The target is the lysozyme inhibitor LprI-like N-terminal domain-containing protein from a Gemmatimonadota bacterium.

Target sequence: MVRHVLVTLLLLPSGVTAQEAPSRACADAKTTVDMERCASRVLAEAKSNLSKYLHEARRVTTNRALLDSAQAAWERYRDLTCRAAGRQHVDILNCLSALTRRRVRELYDHYLTGTKTGVPPPNE

Starting binder sequence: MDREETHRRQFRLMRELLEEEGLGRIPPPPGYDPDSEESVRAALRSSPDPEDLLRIVEDRMEYP

This is the structural model for those sequences.
């Protein structure tokens, strides 16, 4: 009987909440405003990078309307998820940055892999 | 949210951010009037890296 296969050992990441850890680049921030300033800068960079990779994905897809619809839905998901989970505004910003970087990798993996485009893999 | 409400919220956020900054680093300039939009905007422009502070205001507006 293979029912025991459904009793899996769940090694879930322990203790990780929906809130994202701050970027390593922000580790030296001392005050609340300095933390938010750095997190806002990191988010601006992540958004700029997303715009760049989305632009390249839109150039190669034959289904631009579907890509645009998926991107709009993803943006709503990101914004709601981070606002619902964040306790302080800096936590919302860190969550937005993390999800935005993941979306950049997702766009690259789905649309831009291979050498014919010349687009490099995104940095972490 | 209409334009007047958006403007009032943006002004309130600018004032709050300057007060947070002053408590942590730089006191407001002499003659600062937290109830005057002109005074608040002038103080924000004279702060270190005012573009960073404006970006924080925009982020607080967009992701409340």
């Amino acid at each position: 009987m293979v029912r025991h296969v459904l009793v899996t050992l769940l090694l879930l990441p322990s203790g990780v909440t929906a809130q994202e850890a701050p970027s390593r680049a922000c580790a030296d921030a001392k005050t609340t405003v300095d933390m938010e300033r750095c997190a806002s800068r990191v988010l601006a960079e992540a958004k700029s990078n997303l715009s760049k990779y989305l632009h390249e994905a839109r150039r190669v897809t034959t289904n631009r309307a579907l890509l645009d619809s998926a991107q709009a839905a993803w943006e709503r998901y990101r914004d709601l998820t981070c606002r619902a989970a964040g306790r302080q505004h800096v936590d919302i910003l860190n969550c937005l940055s993390a999800l935005t970087r993941r979306r950049v990798r997702e766009l690259y993996d789905h649309y831009l892999t291979g050498t014919k485009t010349g687009v490099p893999p995104p940095n972490e | 949210m209409d334009r007047e409400e958006t403007h009032r919220r943006q002004f309130r956020l600018m004032r709050e951010l300057l007060e947070e900054e002053g408590l942590g680093r730089i006191p407001p300039p002499p003659g600062y009037d937290p109830d005057s939009e002109e005074s608040v905007r002038a103080a924000l422009r004279s702060s270190p890296d005012p573009e960073d502070l404006l970006r924080i205001v925009e982020d607080r507006m967009e992701y409340p």

All structures and binding effects here are computational predictions, with no experimental measurements behind them.

## Mutant 1

Q: Rank E21->R, R55->L and R60->Q together against the starting binder, our initial working design: which is predicted to bind more strongly?

A: The working design, by far. Its E21 and R60 form salt bridges with target R37 and E36, and its R55 rests against target S40. The mutant gives up both charge pairs and has no reliable binding position. The individual effects cannot be separated.

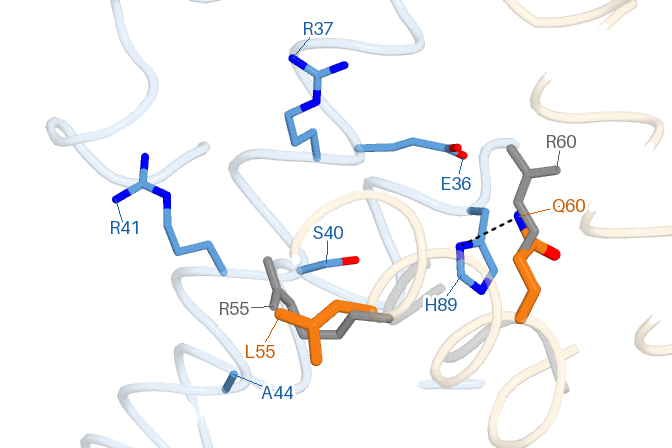
R55->L and R60->Q near target E36, S40 and H89, with old side chains gray, new ones orange and target residues blue. Here and below, any dashes link polar atoms that lie close in one sampled model; a bond that most other predictions lack is treated as absent in the text.

## Mutant 2

Q: How does predicted binding shift, if at all, with E20->A, D52->E and L53->I?

A: Sharply downward. Removing E20 should relieve repulsion from target E36, and L53 only grazes the target, yet no dependable complex emerges. Lengthening D52, which lies against target R37 and pairs with R41, is one possible cause.

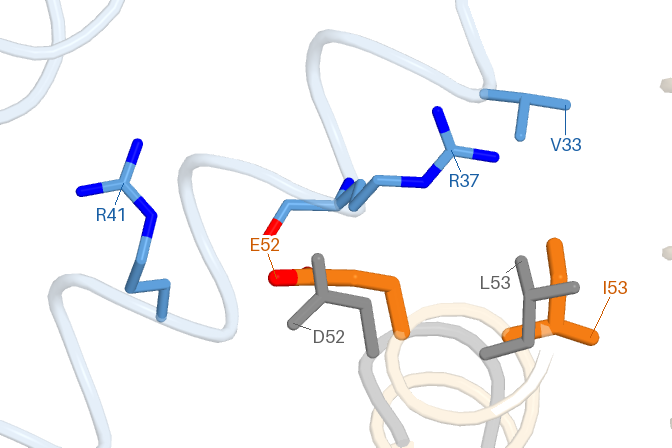
D52->E and L53->I with target V33, R37 and R41.

## Mutant 3

Q: Suppose someone swaps in D52->E, L53->M and R60->V. Is that a predicted upgrade?

A: No, a large downgrade, with no credible docking. Valine cannot reproduce R60's salt bridge to target E36, and D52 again grows longer beside target R41. Either could contribute, as could L53->M.

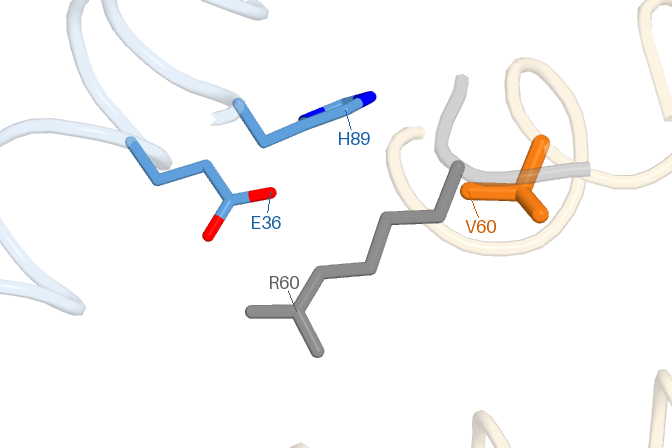
R60->V, laid onto the earlier design's pose, with target E36 and H89.

## Mutant 4

Q: If E21->I is the only difference from the working design, does predicted binding remain the same?

A: No, it increases. Position 21, in the binder's first helix, trades a salt bridge with target R37 for packing against V33. Binder R25 also loses its bridge to target D34. Covering the nonpolar valine may be worth more than those charge pairs. This mutant becomes the working design.

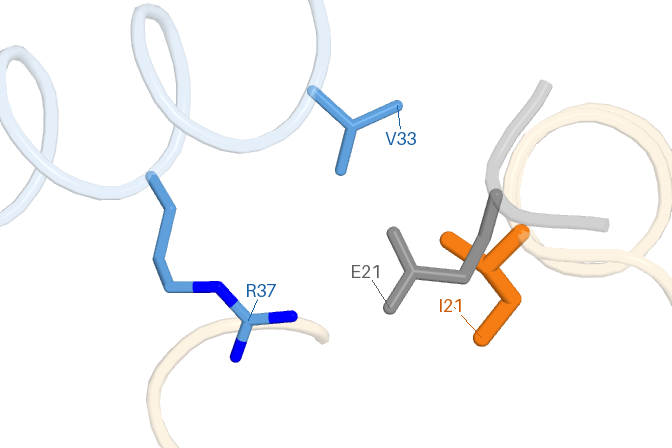
E21->I with target V33 and R37.

## Mutant 5

Q: Predict the direction in which E20->R, L53->S and I56->M shift affinity.

A: Upward; predicted affinity rises, and all three are carried forward. E20 sat near the like-charged target E36, whereas R20 forms a salt bridge with it and covers target V33 as I21 draws back. S53 has no lasting contact, and M56 lies against target E36 and R37 as isoleucine did. Binder R55 now hydrogen-bonds to target S40. The charge reversal is a tempting explanation, but it is not tested alone.

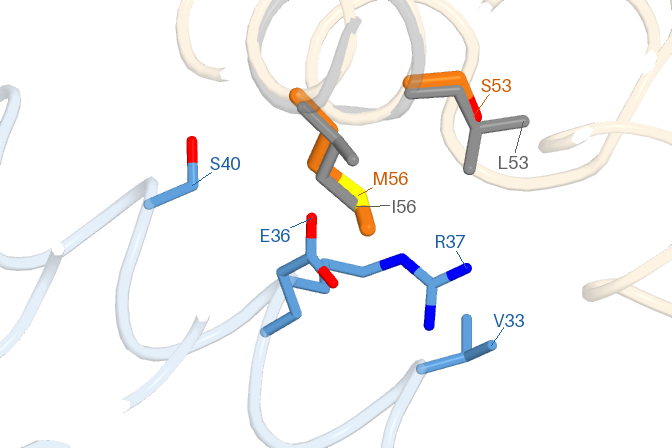
I56->M and L53->S with target V33, E36, R37 and S40.

## Mutant 6

Q: Rank M56->I against the working design: which is expected to bind more strongly?

A: The working design. Both side chains, in the binder's third helix, lie against target E36 and R37. With isoleucine, binder S53 gains a hydrogen bond to R37, but R55 loses its hydrogen bonds to target S40 and its contact with A44. Flexible methionine may seat the helix better among these neighbors.

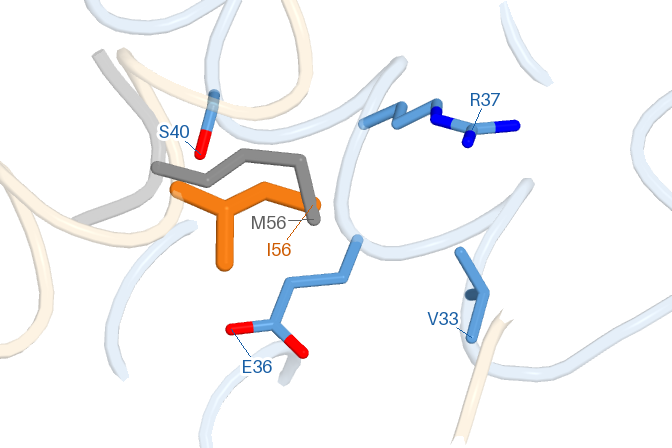
M56->I with target V33, E36, R37 and S40.

## Mutant 7

Q: What happens to predicted binding with R20->E, I21->V and Y63->F?

A: It falls steeply, and the binder cannot be placed reliably. R20->E puts a negative charge back beside target E36, and I21->V shortens a marginal contact. In the binder's tail, Y63 touches target D79 and L96 and hydrogen-bonds to K47; phenylalanine keeps the ring but lacks the hydroxyl. No single cause is established.

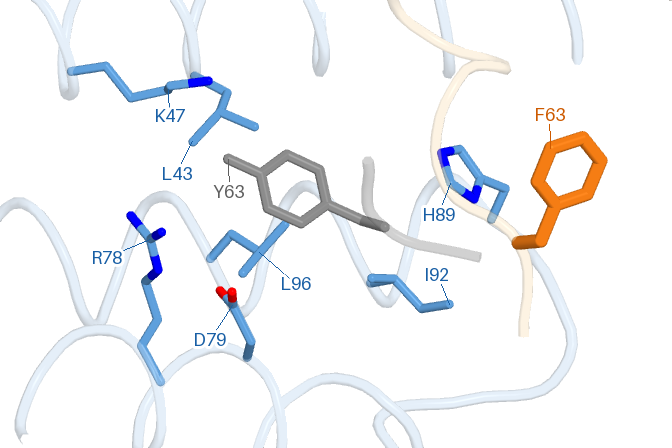
Y63->F, laid onto the earlier design's pose, with target K47, D79 and L96.

## Mutant 8

Q: Suppose R55->K, R60->H and P64->Q go in. Is that a modelled upgrade?

A: No, a major downgrade, leaving no trustworthy complex. Lysine keeps R55's charge but lacks the guanidinium group, a versatile partner for target S40. Histidine is shorter than R60 and mostly neutral, so it probably pairs poorly with target E36. P64 had only brushed target I92.

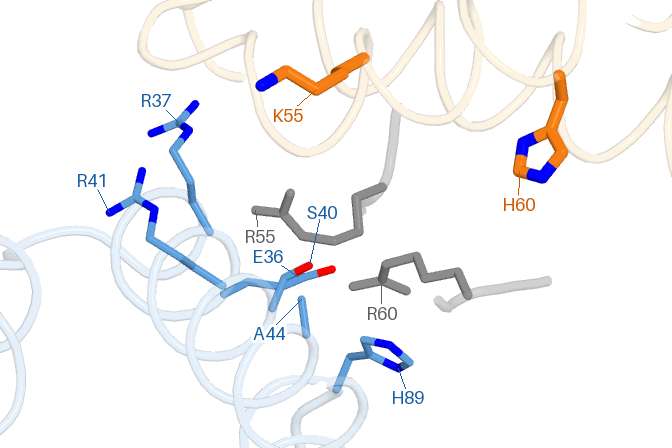
R55->K and R60->H, laid onto the earlier design's pose, with target E36, S40 and H89.

## Mutant 9

Q: If E19->A, R20->E and D59->N are the only differences, does predicted binding remain the same?

A: Yes, roughly, and the working design stays. Position 19 has no lasting contact either way. E20 still covers target V33 but faces E36 with a like charge. N59 keeps aspartate's hydrogen bond to target S40 and contact with L93, and adds a backbone hydrogen bond to H89. Neutralizing position 59 may offset the lost salt bridge, or that bridge may matter little.

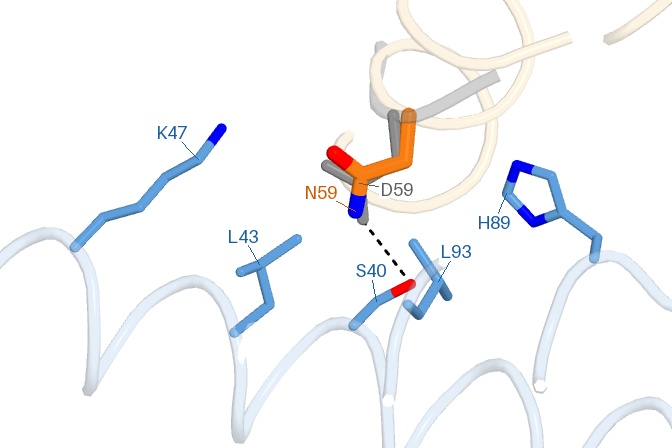
D59->N with target S40, H89 and L93.

## Mutant 10

Q: Predict which way R60->A moves affinity.

A: Downward; predicted affinity drops greatly, and no convincing complex remains. Alanine can neither pair with target E36 nor reach across H89 as arginine does. This lone substitution suggests that R60 is an anchor, and that losing it could account for mutants 1, 3 and 8.

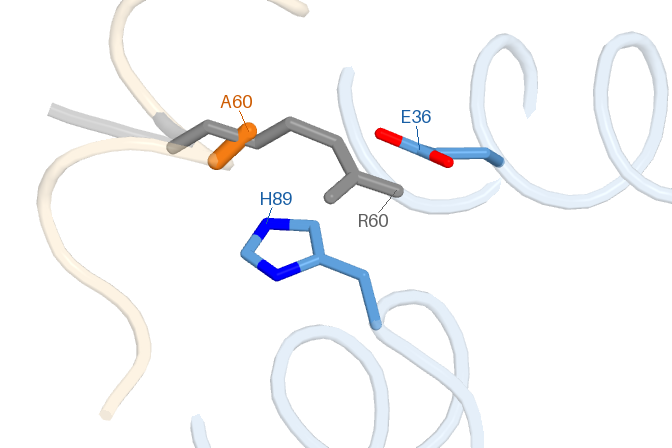
R60->A, laid onto the earlier design's pose, with target E36 and H89.

## Mutant 11

Q: Rank M56->K against the working design: which has the stronger predicted binding?

A: The working design, by a wide margin; the mutant finds no reliable position. M56 lies against target E36 and R37. Although both are charged, their stems offer a nonpolar surface. Lysine probably brings a charge into a sheltered spot beside R37, where methionine and isoleucine are both accommodated.

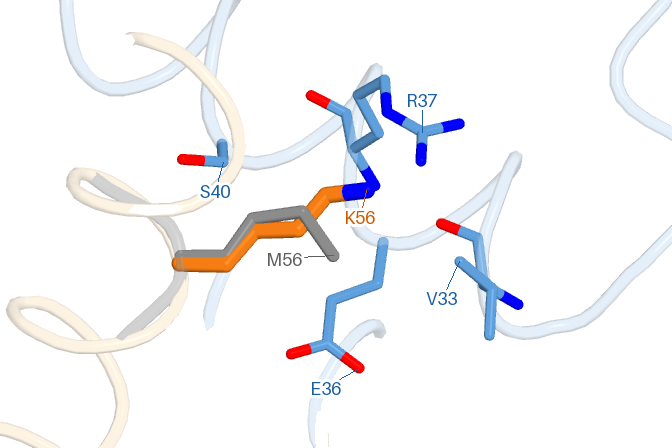
M56->K, laid onto the earlier design's pose, with target E36 and R37.

## Mutant 12

Q: How does computed binding respond to R20->Q, M56->I and D59->L?

A: It shifts far downward. Q20 keeps touching target V33 but loses the E36 bridge, and I56 retains methionine's partners. L59 trades the hydrogen bond to target S40 for packing on S40 and L43, while keeping L93. Binder R55 also stops hydrogen-bonding to S40. With new contacts accompanying these losses, the size of the drop is not well explained.

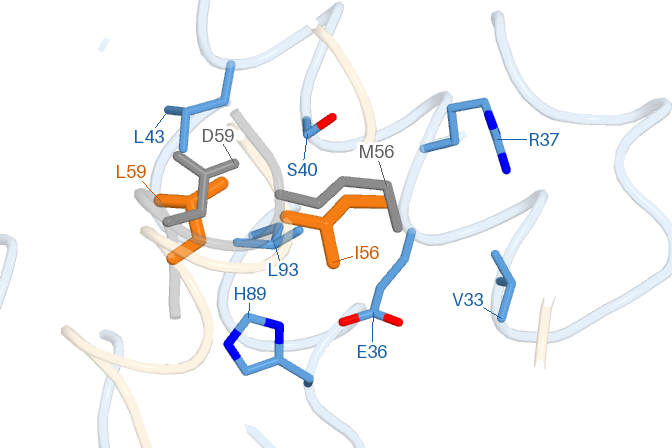
D59->L and M56->I with target E36, R37, S40, L43 and L93.

## Mutant 13

Q: Suppose someone introduces R20->L, R60->M and P64->N. Is an upgrade predicted?

A: No, a large downgrade, without a dependable docking. Both arginines that pair with target E36 become nonpolar, and P64 had little contact to lose. Methionine offers length without charge, which hints that reach alone is not enough at position 60.

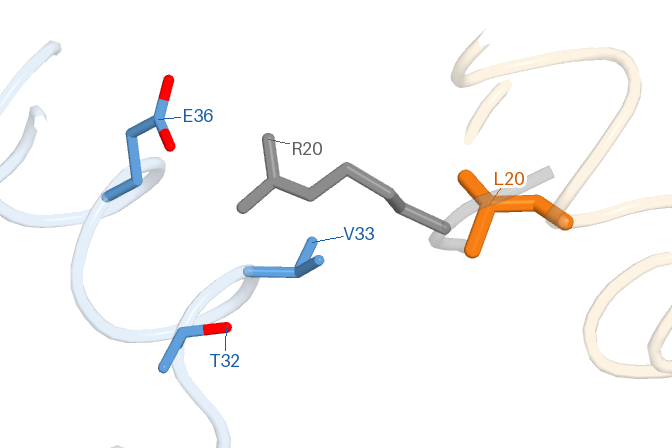
R20->L, laid onto the earlier design's pose, with target T32, V33 and E36.

## Mutant 14

Q: With D52->T, D59->N and R60->S as the only differences, does predicted binding hold steady?

A: No, it decreases greatly, and the binder's placement becomes uncertain. Threonine and serine cannot form the salt bridges to target R41 and E36. Since N59 is tolerated in mutant 9, these two are the likelier causes.

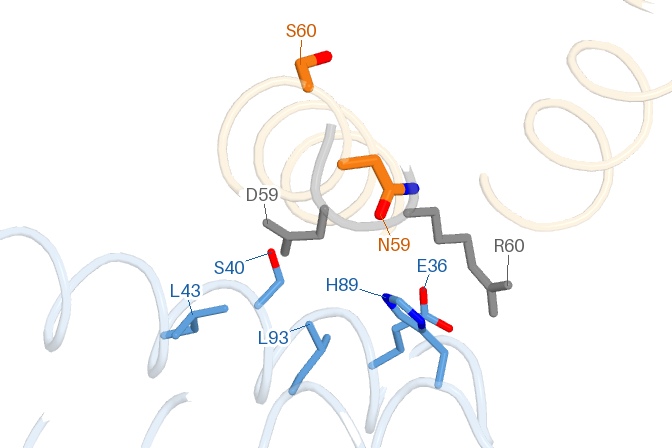
D59->N and R60->S, laid onto the earlier design's pose, with target E36, S40 and H89.

## Mutant 15

Q: Predict the effect of I21->V, D49->Q and R55->H on affinity.

A: Predicted affinity drops steeply, with no credible complex. I21 and loop residue D49 only skim the target, whereas R55 hydrogen-bonds to target S40 and lies along R41 and A44. A short, rigid histidine may be unable to span that surface, though its effect is not isolated.

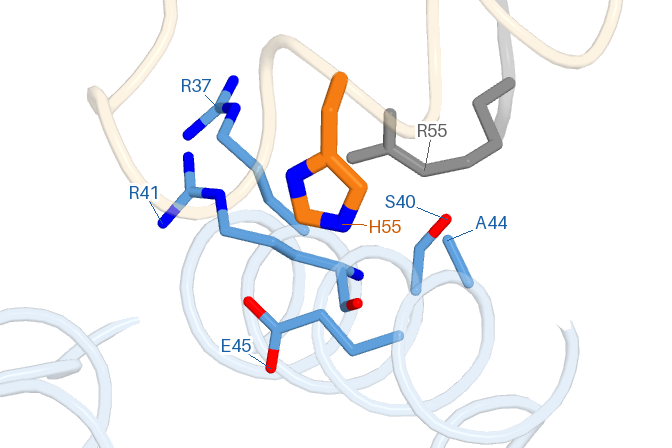
R55->H, laid onto the earlier design's pose, with target S40, R41 and A44.

## Mutant 16

Q: Rank R20->Q, D52->E and D59->L together against the working design: which is modelled to bind more strongly?

A: The working design, by far. E52 preserves the salt bridge to target R41, but the binder shifts position. Q20 loses target E36 and nearly leaves V33. L59 touches target L43 and L93, while both it and binder R55 lack the former hydrogen bonds to S40. Keeping a charge pair may not be enough if the helix sits differently.

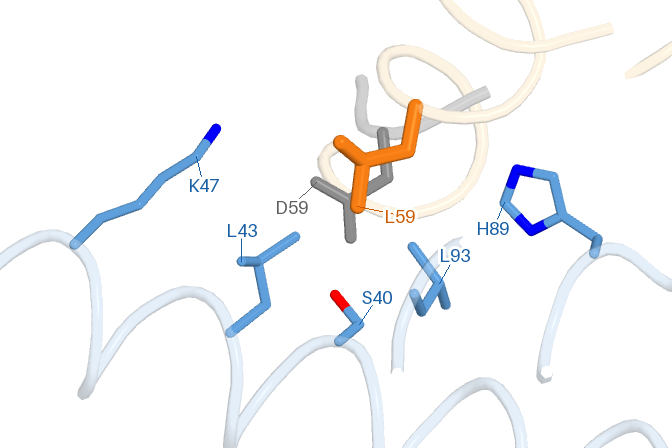
D59->L with target S40, L43 and L93.

## Mutant 17

Q: How does predicted binding shift, if at all, with D49->E, M56->I and D59->M?

A: Upward, and this becomes the working design. M59 gives up aspartate's hydrogen bond and spreads over target S40, L43, A44 and L93, a largely nonpolar patch. E49 reaches target R37, though it approaches the like-charged D34. I56 keeps methionine's partners, and binder P48's backbone and S53 gain hydrogen bonds to R37. Because M56->I alone is unfavorable, the gain probably comes from M59, E49 or the combination. Unbranched methionine may fit the patch better than leucine, but both leucine mutants also carry R20->Q.

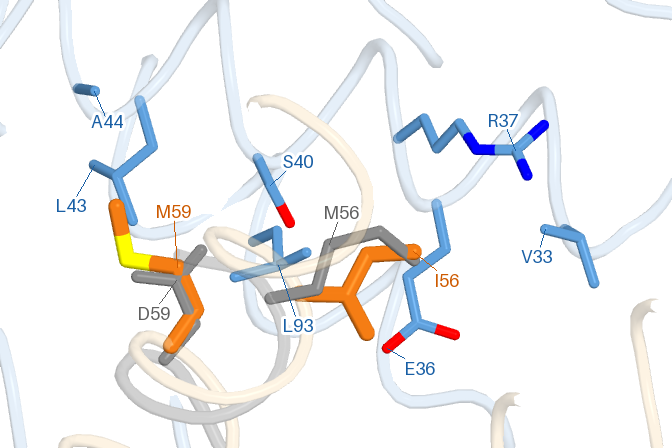
D59->M and M56->I with target R37, S40, L43, A44 and L93.

## Mutant 18

Q: Suppose L18->F is swapped in. Is that a predicted upgrade?

A: No, a large downgrade, and no reliable complex forms. L18 has no lasting target contact, so the interface does not explain this. The bulkier ring may disturb the binder's own packing.

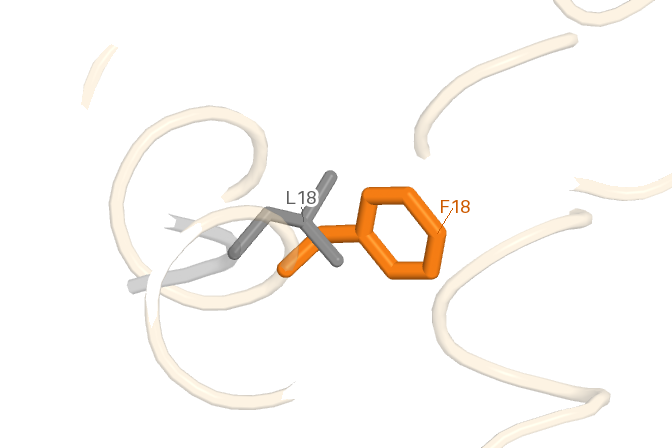
L18->F, with no target residue close enough to be drawn.

## Mutant 19

Q: If I21->L, D52->N and R60->P are the only differences, is binding expected to stay the same?

A: No, it is expected to fall sharply, with no convincing docking. I21 makes only glancing contact, but N52 lacks the charge that pairs with target R41. Proline removes the bridge to target E36 and may also kink the third helix.

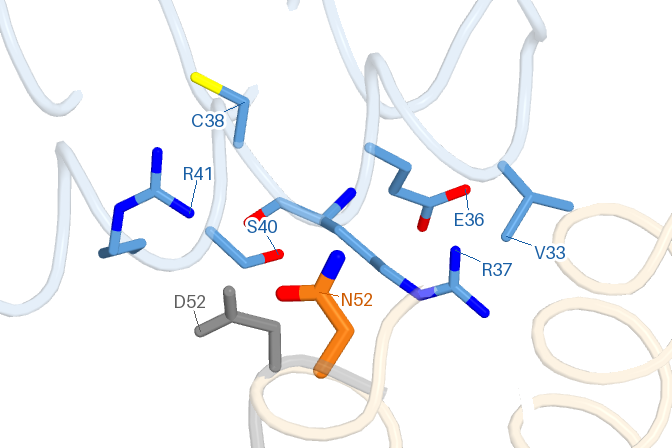
D52->N, laid onto the earlier design's pose, with target R37 and R41.

## What the target wants

Mutant 17 is the best design overall, with a confidently modelled interface and far stronger predicted binding than the start. It carries E20->R, E21->I, D49->E, L53->S and D59->M, with position 56 back at isoleucine.

Final binder sequence: MDREETHRRQFRLMRELLERIGLGRIPPPPGYDPDSEESVRAALRSSPEPEDSLRIVEMRMEYP

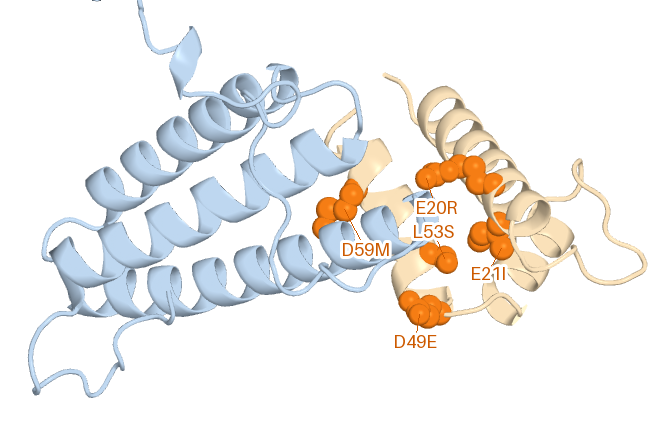
The final complex, target pale blue and binder pale orange, with side chains that differ from the start as orange spheres.

The predictions favor a third helix that combines charge pairs with nonpolar packing. Arginine at binder position 60, against target E36 and H89, has the firmest support. Position 56 suits methionine or isoleucine over target E36 and R37, depending on its neighbors. Less directly, the predictions favor methionine at 59 over target L43, A44 and L93, aspartate at 52 facing R41, and arginine at 55 against S40. In the tail, binder E62 and Y63 both engage target K47.

In the first helix, isoleucine is preferred to glutamate at 21. Arginine at 20 complements target V33 and E36, although it appears dispensable in one combination.

The predictions argue against replacing R60, putting lysine at 56 or putting phenylalanine at 18. Changes to D52, R55 or Y63, and leucine at 59, also look risky, though each is tested only alongside other substitutions.